A phenylalanine sits midway along a strand of our target, and in the starting design several binder side chains gather around its ring. The target is a zinc/iron-chelating domain-containing protein from Gammaproteobacteria, possibly a single domain of it, and the design is a 66-residue minibinder.

The target sequence: MEDKHKPVSKPRPCGDCSLCCDGWVKTNVNGHAIDVGQPCPYSSGHNCTIHESRPEDPCRIFYCGWTEPNSRLPEWMKPSKSGVIVITGRSSWRGRPVDMLVSTGNDIDKRVMNWFQKQALKERRPFVFQSNEQWFGFGPPEFQQGVREKGHLLFEK

The starting binder: GSDSSSEYEVKAARVRTSDGKVEEEPITLKVPRSFFGDLDEVTMVAIFYDKKRKRTVTVDITLRLQ

The two are predicted to dock like this:
């Protein structure tokens, strides 16, 4: 296997976004369980108060889809602006990445939905998204069949 | 959510349990209008965990604007 070396674009900084730290992405930081209704104790709601000393796992190794190197997401999809956390590369279907859209307490905005629907149709990049703690799969019929067969994995550790 | 959001009910669905069986049972899902994006018809699959039955349920949905 040969991997062509590409210039890696620098990750974007979170800036004033703390949504992953605020419990919308389940994790554990320094022994503190982070989940909906249980935000990280180090989150101010605008940044991380221990940013320079944050633990390697999960804080330094995790990138949301907006902050990750080589992100395809436009600037307006910053989670603090869009209300949606995109997670890429965590799921795949037939060797293709499947984006996961995590809601942050509000319905996924129409602008975000339009963008991902166009990506699904144009680039054959299906996605799953969350609404009211339920998941939905959008993609071609064969992808939807895959979700019917493997969708339970969204509720596994 | 703005007040312009509407919930759309789906009252009949095929249900797939985690053991792979397919059953028909009515369920009600509330989905916001934004699920349509710019489309006037979408087909998708909804996935949720049924806590009472401790199993994952999948539901085929087709949503159409009036």
């Amino acid at each position: 296997m040969e991997d062509k070396h590409k210039p890696v674009s620098k990750p974007r900084p979170c800036g004033d976004c703390s949504l992953c730290c605020d419990g919308w992405v389940k994790t554990n930081v320094n022994g503190h369980a982070i989940d909906v209704g249980q935000p990280c104790p180090y989150s101010s709601g605008h940044n991380c108060t221990i940013h320079e000393s944050r633990p390697e796992d999960p804080c330094r190794i995790f990138y949301c889809g907006w902050t990750e190197p080589n992100s395809r997401l436009p600037e307006w999809m910053k989670p603090s602006k869009s209300g949606v956390i995109v997670i890429t590369g965590r799921s795949s279907w037939r060797g293709r990445p499947v984006d996961m859209l995590v809601s942050t307490g509000n319905d996924i905005d129409k602008r975000v939905m339009n963008w991902f629907q166009k990506q699904a149709l144009k680039e054959r990049r299906p996605f799953v998204f969350q609404s009211n703690e339920q998941w939905f799969g959008f993609g071609p019929p064969e992808f939807q069949q895959g979700v019917r067969e493997k969708g339970h994995l969204l509720f596994e550790k | 959510g703005s007040d312009s959001s509407s919930e759309y009910e789906v009252k009949a669905a095929r249900v797939r349990t985690s053991d792979g069986k397919v059953e028909e049972e009515p369920i009600t899902l509330k989905v916001p209008r934004s699920f349509f994006g710019d489309l006037d018809e979408v087909t998708m699959v909804a996935i949720f965990y049924d806590k009472k039955r401790k199993r994952t349920v999948t539901v085929d949905i087709t949503l159409r604007l009036q």

Every structure and outcome here is a model prediction, and experiments might tell a different story.

That phenylalanine is the target's F136. Residues numbered above 100 belong to the target, and all lower numbers to the binder. The binder's fifth strand pairs with the target's strand, V45 bonding backbone to backbone with G137, and I47 with W135. On one side, a binder loop carrying F35 and D38 meets the target helix bearing K110, N114 and Q117. On the other, the sixth strand reaches the helix bearing R148.

We begin with A46->F + D60->W. The small A46 rests against F136, while D60 forms a salt bridge with R148. Predicted binding is much weaker, and no reliable bound arrangement emerges. A ring at 46 may crowd F136, and tryptophan cannot supply the charge pairing, but we can't separate these effects. We keep the starting design.

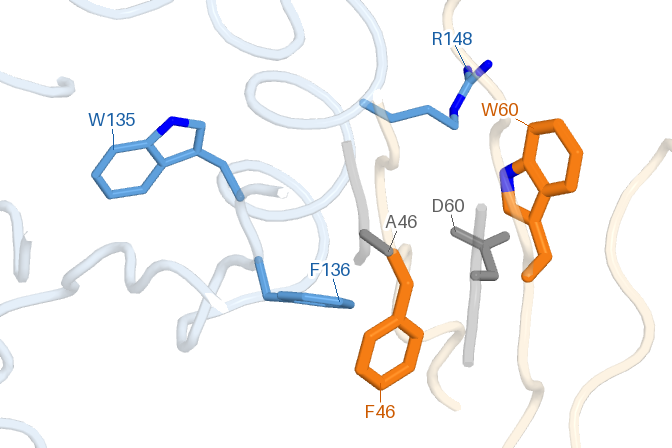
A46->F + D60->W near the target's W135, F136 and R148, with old side chains in gray, new ones in orange and target residues in blue. These views use one predicted model apiece and draw its polar contacts as dashes; the discussion ignores those that don't recur across predictions.

Now take T43->S + M44->V. The backbone of T43 hydrogen-bonds to Q144, and M44 lies against F129 and F136. This candidate is predicted to stabilize the complex and becomes the best design so far. S43 keeps the bond, and V44 adds F138 to its aromatic neighbors, although the binder's I61 leaves F136. Valine suits strands and may fit these rings more neatly, though serine could share the credit.

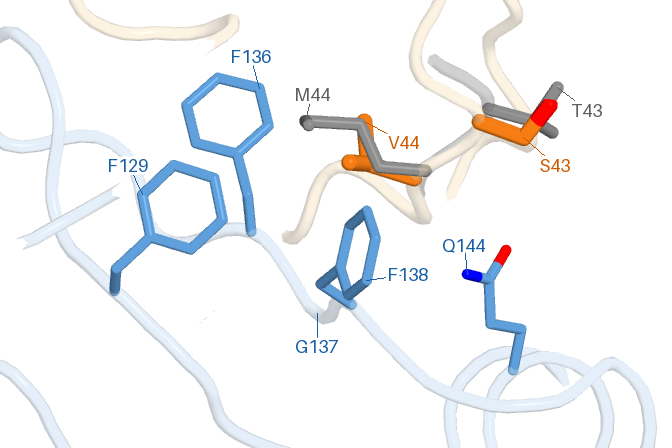
T43->S + M44->V beside the target's F129, F136, G137, F138 and Q144.

On that background comes K30->W + R33->T. K30 only grazes N132, and R33 sits near the similarly charged K110. The pair is expected to hurt, so we leave it. W30 makes a backbone hydrogen bond to N132, and T33 has no lasting contact. Gaining a bond and removing a repulsion sounds attractive, so the contacts don't explain this result.

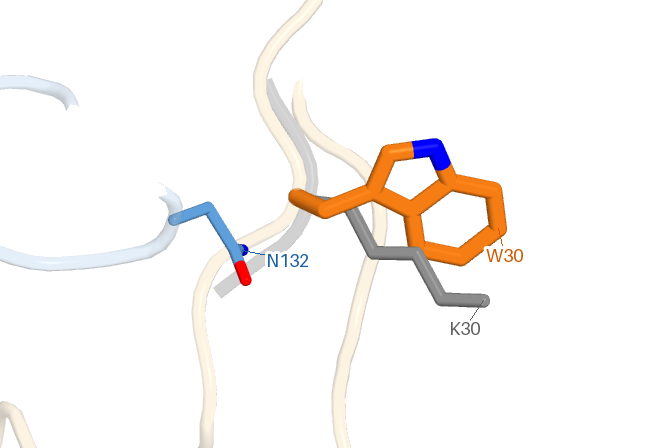
K30->W next to the target's N132.

L29->V shortens a fourth-strand residue that has no consistent partner on the target. Predicted binding is essentially unchanged, and leucine stays. V29 does reach F136, but another contact with that well-attended ring apparently adds little.

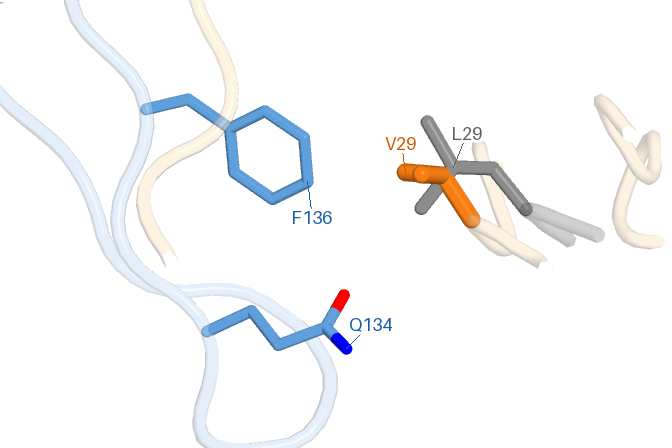
L29->V with the target's Q134 and F136.

With V44->W + V45->I we return to the paired strand. V44 nestles among F129, F136 and F138, and V45 bonds to G137 while touching Q144, V147 and R148. The candidate is computed to be highly unfavorable and is dropped. The model cannot place it with confidence. Both side chains grow, and tryptophan especially may be too bulky to let the backbones meet.

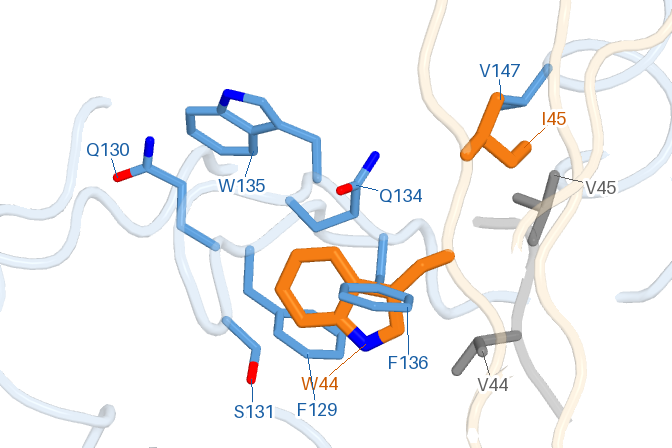
V44->W + V45->I laid onto the earlier design's pose, amid the target's F129, Q130, S131, Q134, W135, F136 and V147.

Consider S2->R + F35->Q. S2 makes no regular contact, whereas F35 lies against F129, S131 and F136 and bonds to Q117 through its backbone. These replacements are predicted to destabilize the complex severely, and we discard them. No convincing binding mode remains. The likelier cause is polar glutamine in place of a ring that sat among other rings.

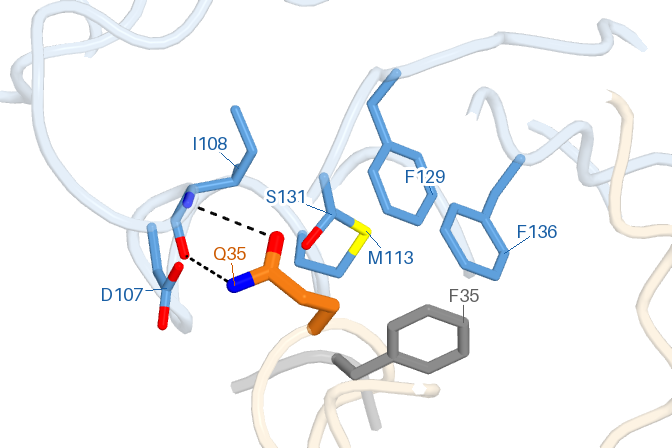
F35->Q among the target's D107, I108, M113, F129, S131 and F136.

K30->Y + F35->L changes that same ring, along with the lysine that brushes N132. Predicted binding is weaker, so neither is kept. Y30 skims Q134 and F136. L35 holds on to Q117 and F129 but loses S131 and F136; meanwhile, the binder's P32 gains S131 and V44 loses F129. Leucine probably fills the space less fully than phenylalanine, although the tyrosine may also contribute.

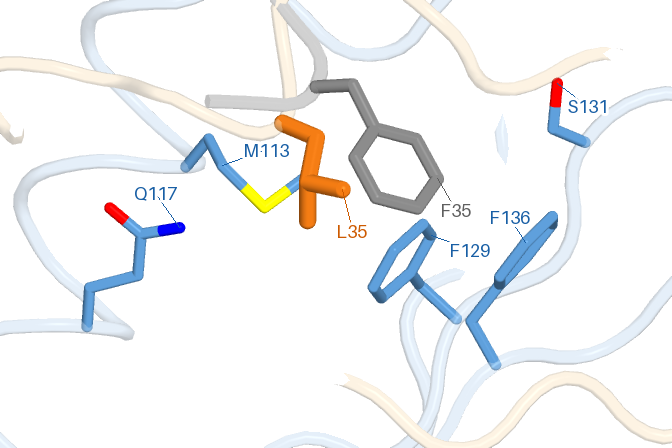
F35->L with the target's M113, Q117, F129, S131 and F136.

Next is D38->T + D60->P. D38 forms a salt bridge with K110 and a hydrogen bond with N114, and D60 pairs with R148. This is expected to hurt badly, and both aspartates stay. T38 preserves the N114 bond, but both salt bridges vanish and V44 slips off F136. Lost charge pairing is a plausible reason, and proline, lacking an amide hydrogen, may also disturb the sixth strand.

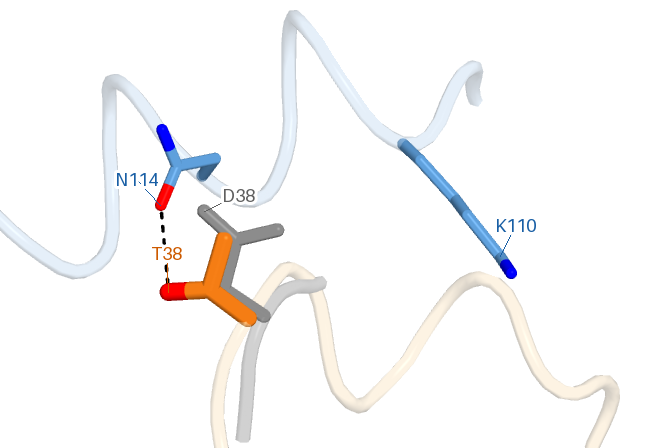
D38->T facing the target's K110 and N114.

In R33->D + G37->Y, the old arginine is near K110, and the glycine lightly brushes K110, M113, N114 and Q117. The result is computed to be strongly unfavorable, and we set it aside. Its placement on the target is uncertain. Aspartate ought to suit a nearby lysine, so suspicion falls on tyrosine, which may lack room against the helix or strain the loop.

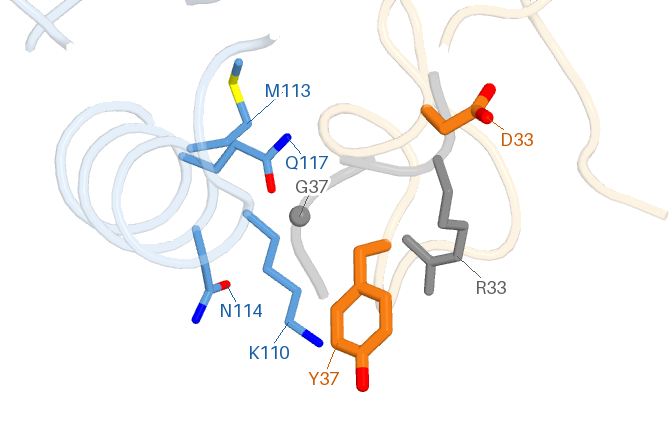
R33->D + G37->Y by the target's K110, M113, N114 and Q117.

S43->L alters a residue whose backbone bonds to Q144. On its own, this replacement is predicted to destabilize the complex greatly, so serine remains. No dependable bound structure is found. Threonine and serine both fit here, which suggests that the position needs something small or polar, even though the bond comes from the backbone.

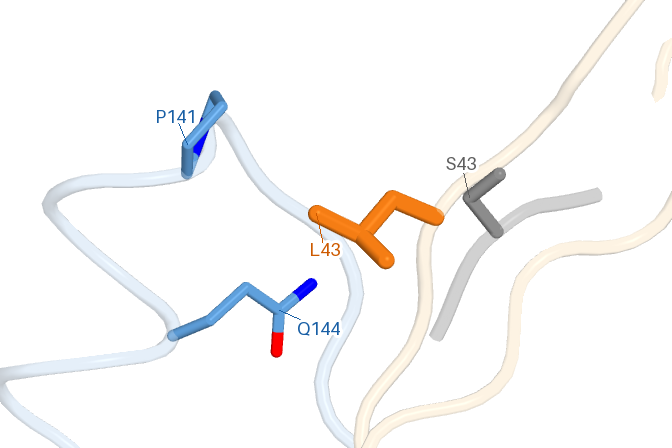
S43->L near the target's P141 and Q144.

Back in the loop, L39->F replaces a leucine resting against Q117 and F138. Predicted binding is far weaker, and we keep leucine. Again the model settles on no clear arrangement. Both residues are hydrophobic, so the trouble is probably the size and shape of the rigid ring.

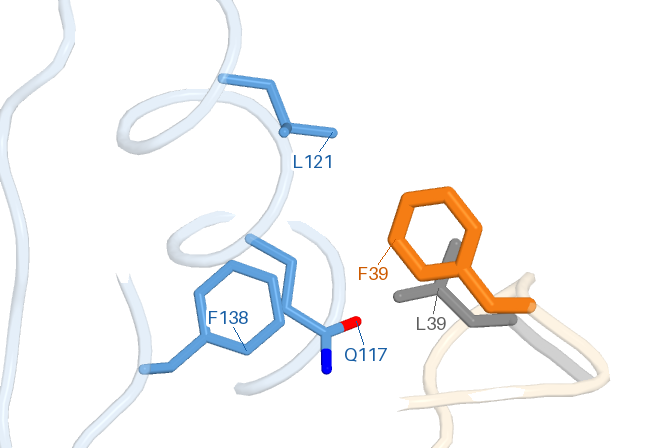
L39->F with the target's Q117, L121 and F138.

Let's turn to F48->V + T56->I. F48 leans on Q134, and T56, in the current design, has no persistent contact. The pair is expected to help, and this candidate is now the best design so far. V48 still meets Q134, I56 contacts H152 and F155, and the binder's Y49 also gains F155. Better hydrophobic cover over that end of the helix is a likely reason, though neither replacement is tested alone.

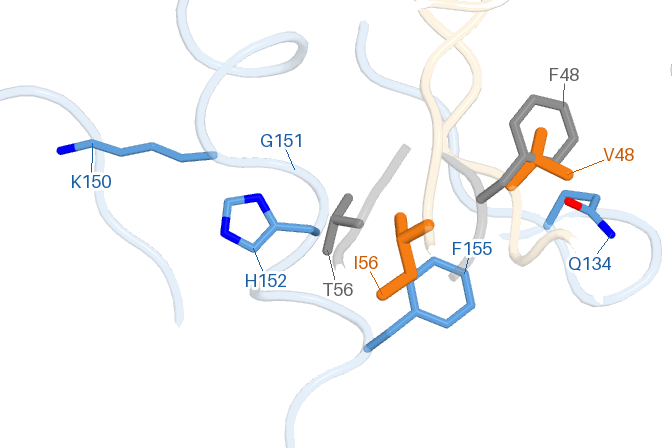
F48->V + T56->I with the target's Q134, K150, G151, H152 and F155.

From there we try L29->N + D38->S. L29 now touches Q134, and D38 still engages K110 and N114. The computed effect is very unfavorable, and we keep neither. The complex cannot be modelled reliably. As with threonine, position 38 loses its charge, but asparagine also removes a hydrophobic side chain that may support the binder's fold.

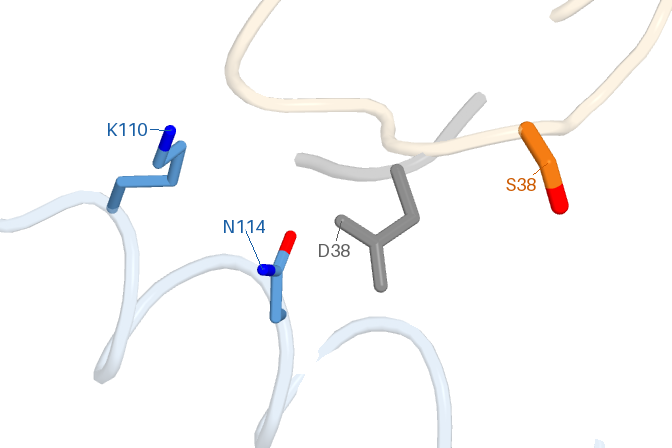
D38->S opposite the target's K110 and N114.

I47->V removes one carbon from a residue that pairs with W135 and touches W135, F136, V147, G151 and F155. Predicted binding is stronger, and we carry this forward as the best design so far. V47 keeps the backbone pairing and its contacts with W135, G151 and F155, giving up F136 and V147, while V44 gains G137. Perhaps the smaller side chain lets the strands settle closer.

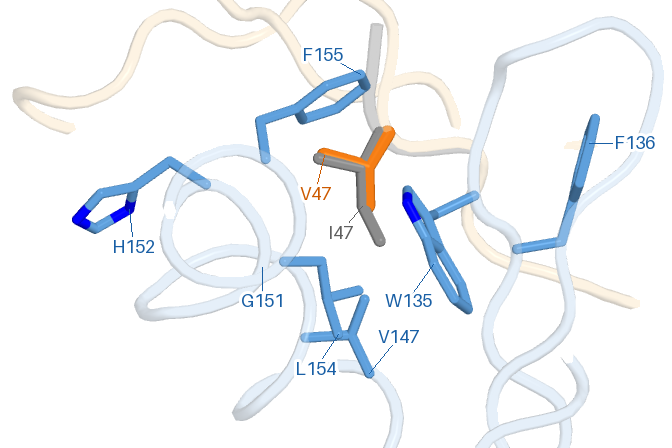
I47->V among the target's W135, F136, V147, G151, H152, L154 and F155.

S18->P + S34->T changes two loop serines. S18 has no stable target partner, while S34 bonds to the backbone of I108 and touches K110. The candidate is expected to make little difference and is not adopted. P18 remains unengaged, and T34 repeats serine's contacts, presumably because it keeps the hydroxyl.

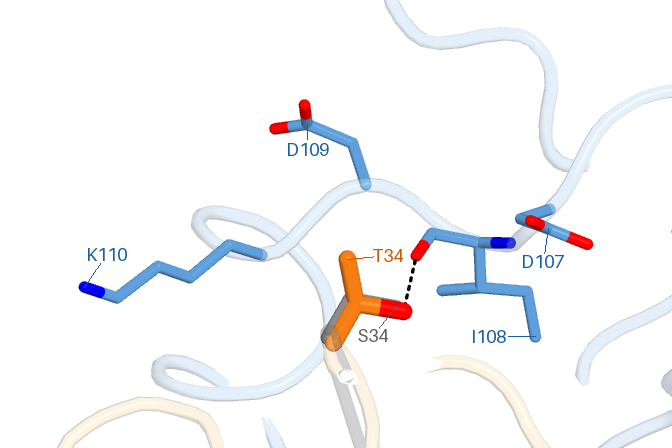
S34->T alongside the target's D107, I108, D109 and K110.

Now look at A46->R + Y49->S. A46 rests on F136, and Y49 touches F155 and bonds to Q134 through its backbone. Together they are predicted to destabilize the complex sharply, and are discarded. R46 gains a hydrogen bond to Q134 and still touches F136, but S49 disengages and the binder shifts. Its E7 moves away from D107 and N132, and its R16 from R148. A long arginine, a missing ring, or both may unseat the strand.

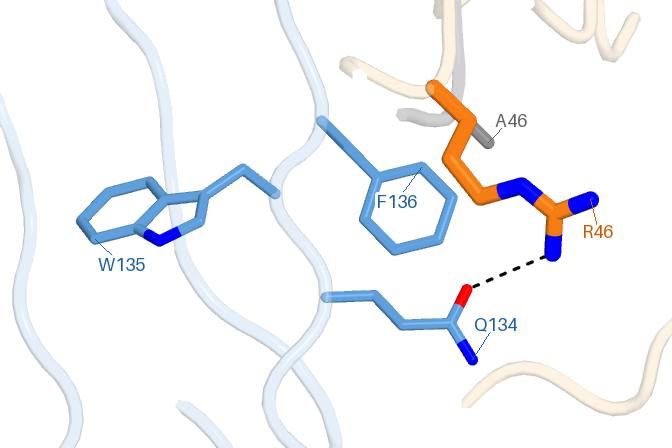
A46->R beside the target's Q134, W135 and F136.

L39->D + V48->L changes the leucine now touching Q117, L121 and F138, and the valine against Q134. Predicted binding is much weaker, so both stay as they were. L48 keeps Q134, but D39 loses its partners, V44 leaves G137, and Y49 leaves F155. A charge probably suits this greasy patch poorly; together with the phenylalanine result, that suggests position 39 is sensitive to both shape and polarity.

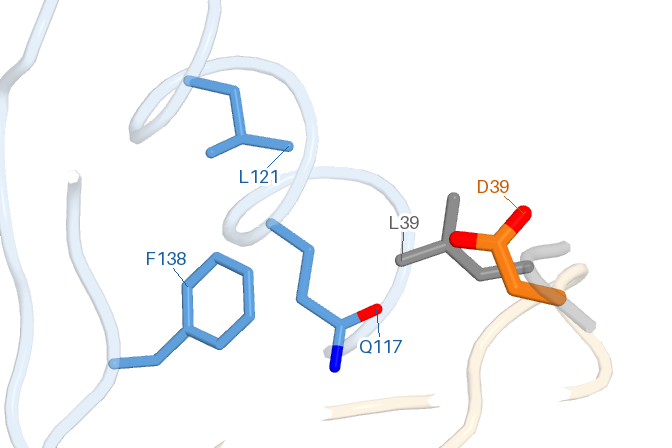
L39->D near the target's Q117, L121 and F138.

The best design overall therefore carries T43->S + M44->V + I47->V + F48->V + T56->I. Its predicted binding is far stronger than at the start, and its interface is modelled with confidence.

Its sequence: GSDSSSEYEVKAARVRTSDGKVEEEPITLKVPRSFFGDLDEVSVVAVVYDKKRKRIVTVDITLRLQ

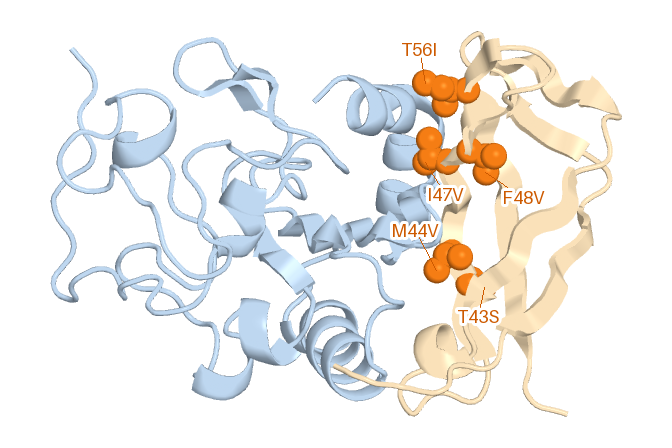
The final complex, with the target in pale blue, the binder in pale orange and side chains that differ from the start as orange spheres.

So what does this target want? The predictions favor a binder strand paired with W135 and G137 and lined with compact side chains: serine at 43, valines at 44, 45, 47 and 48, and alanine at 46 against F136. Around it, they favor phenylalanine at 35 by F129 and F136, leucine at 39 by L121 and F138, and tyrosine at 49 with isoleucine at 56 over F155. At the edges, the best design keeps a hydroxyl at 34 and aspartates at 38 and 60, facing K110 and R148.

The predictions argue against bulk at 39 and 43. From paired replacements, and so less certainly, they also discourage bulk at 37, 44 and 46, polar residues at 35 and 39, and giving up the salt bridges. In these models, a snug fit along the strand seems to matter more than simply adding contacts.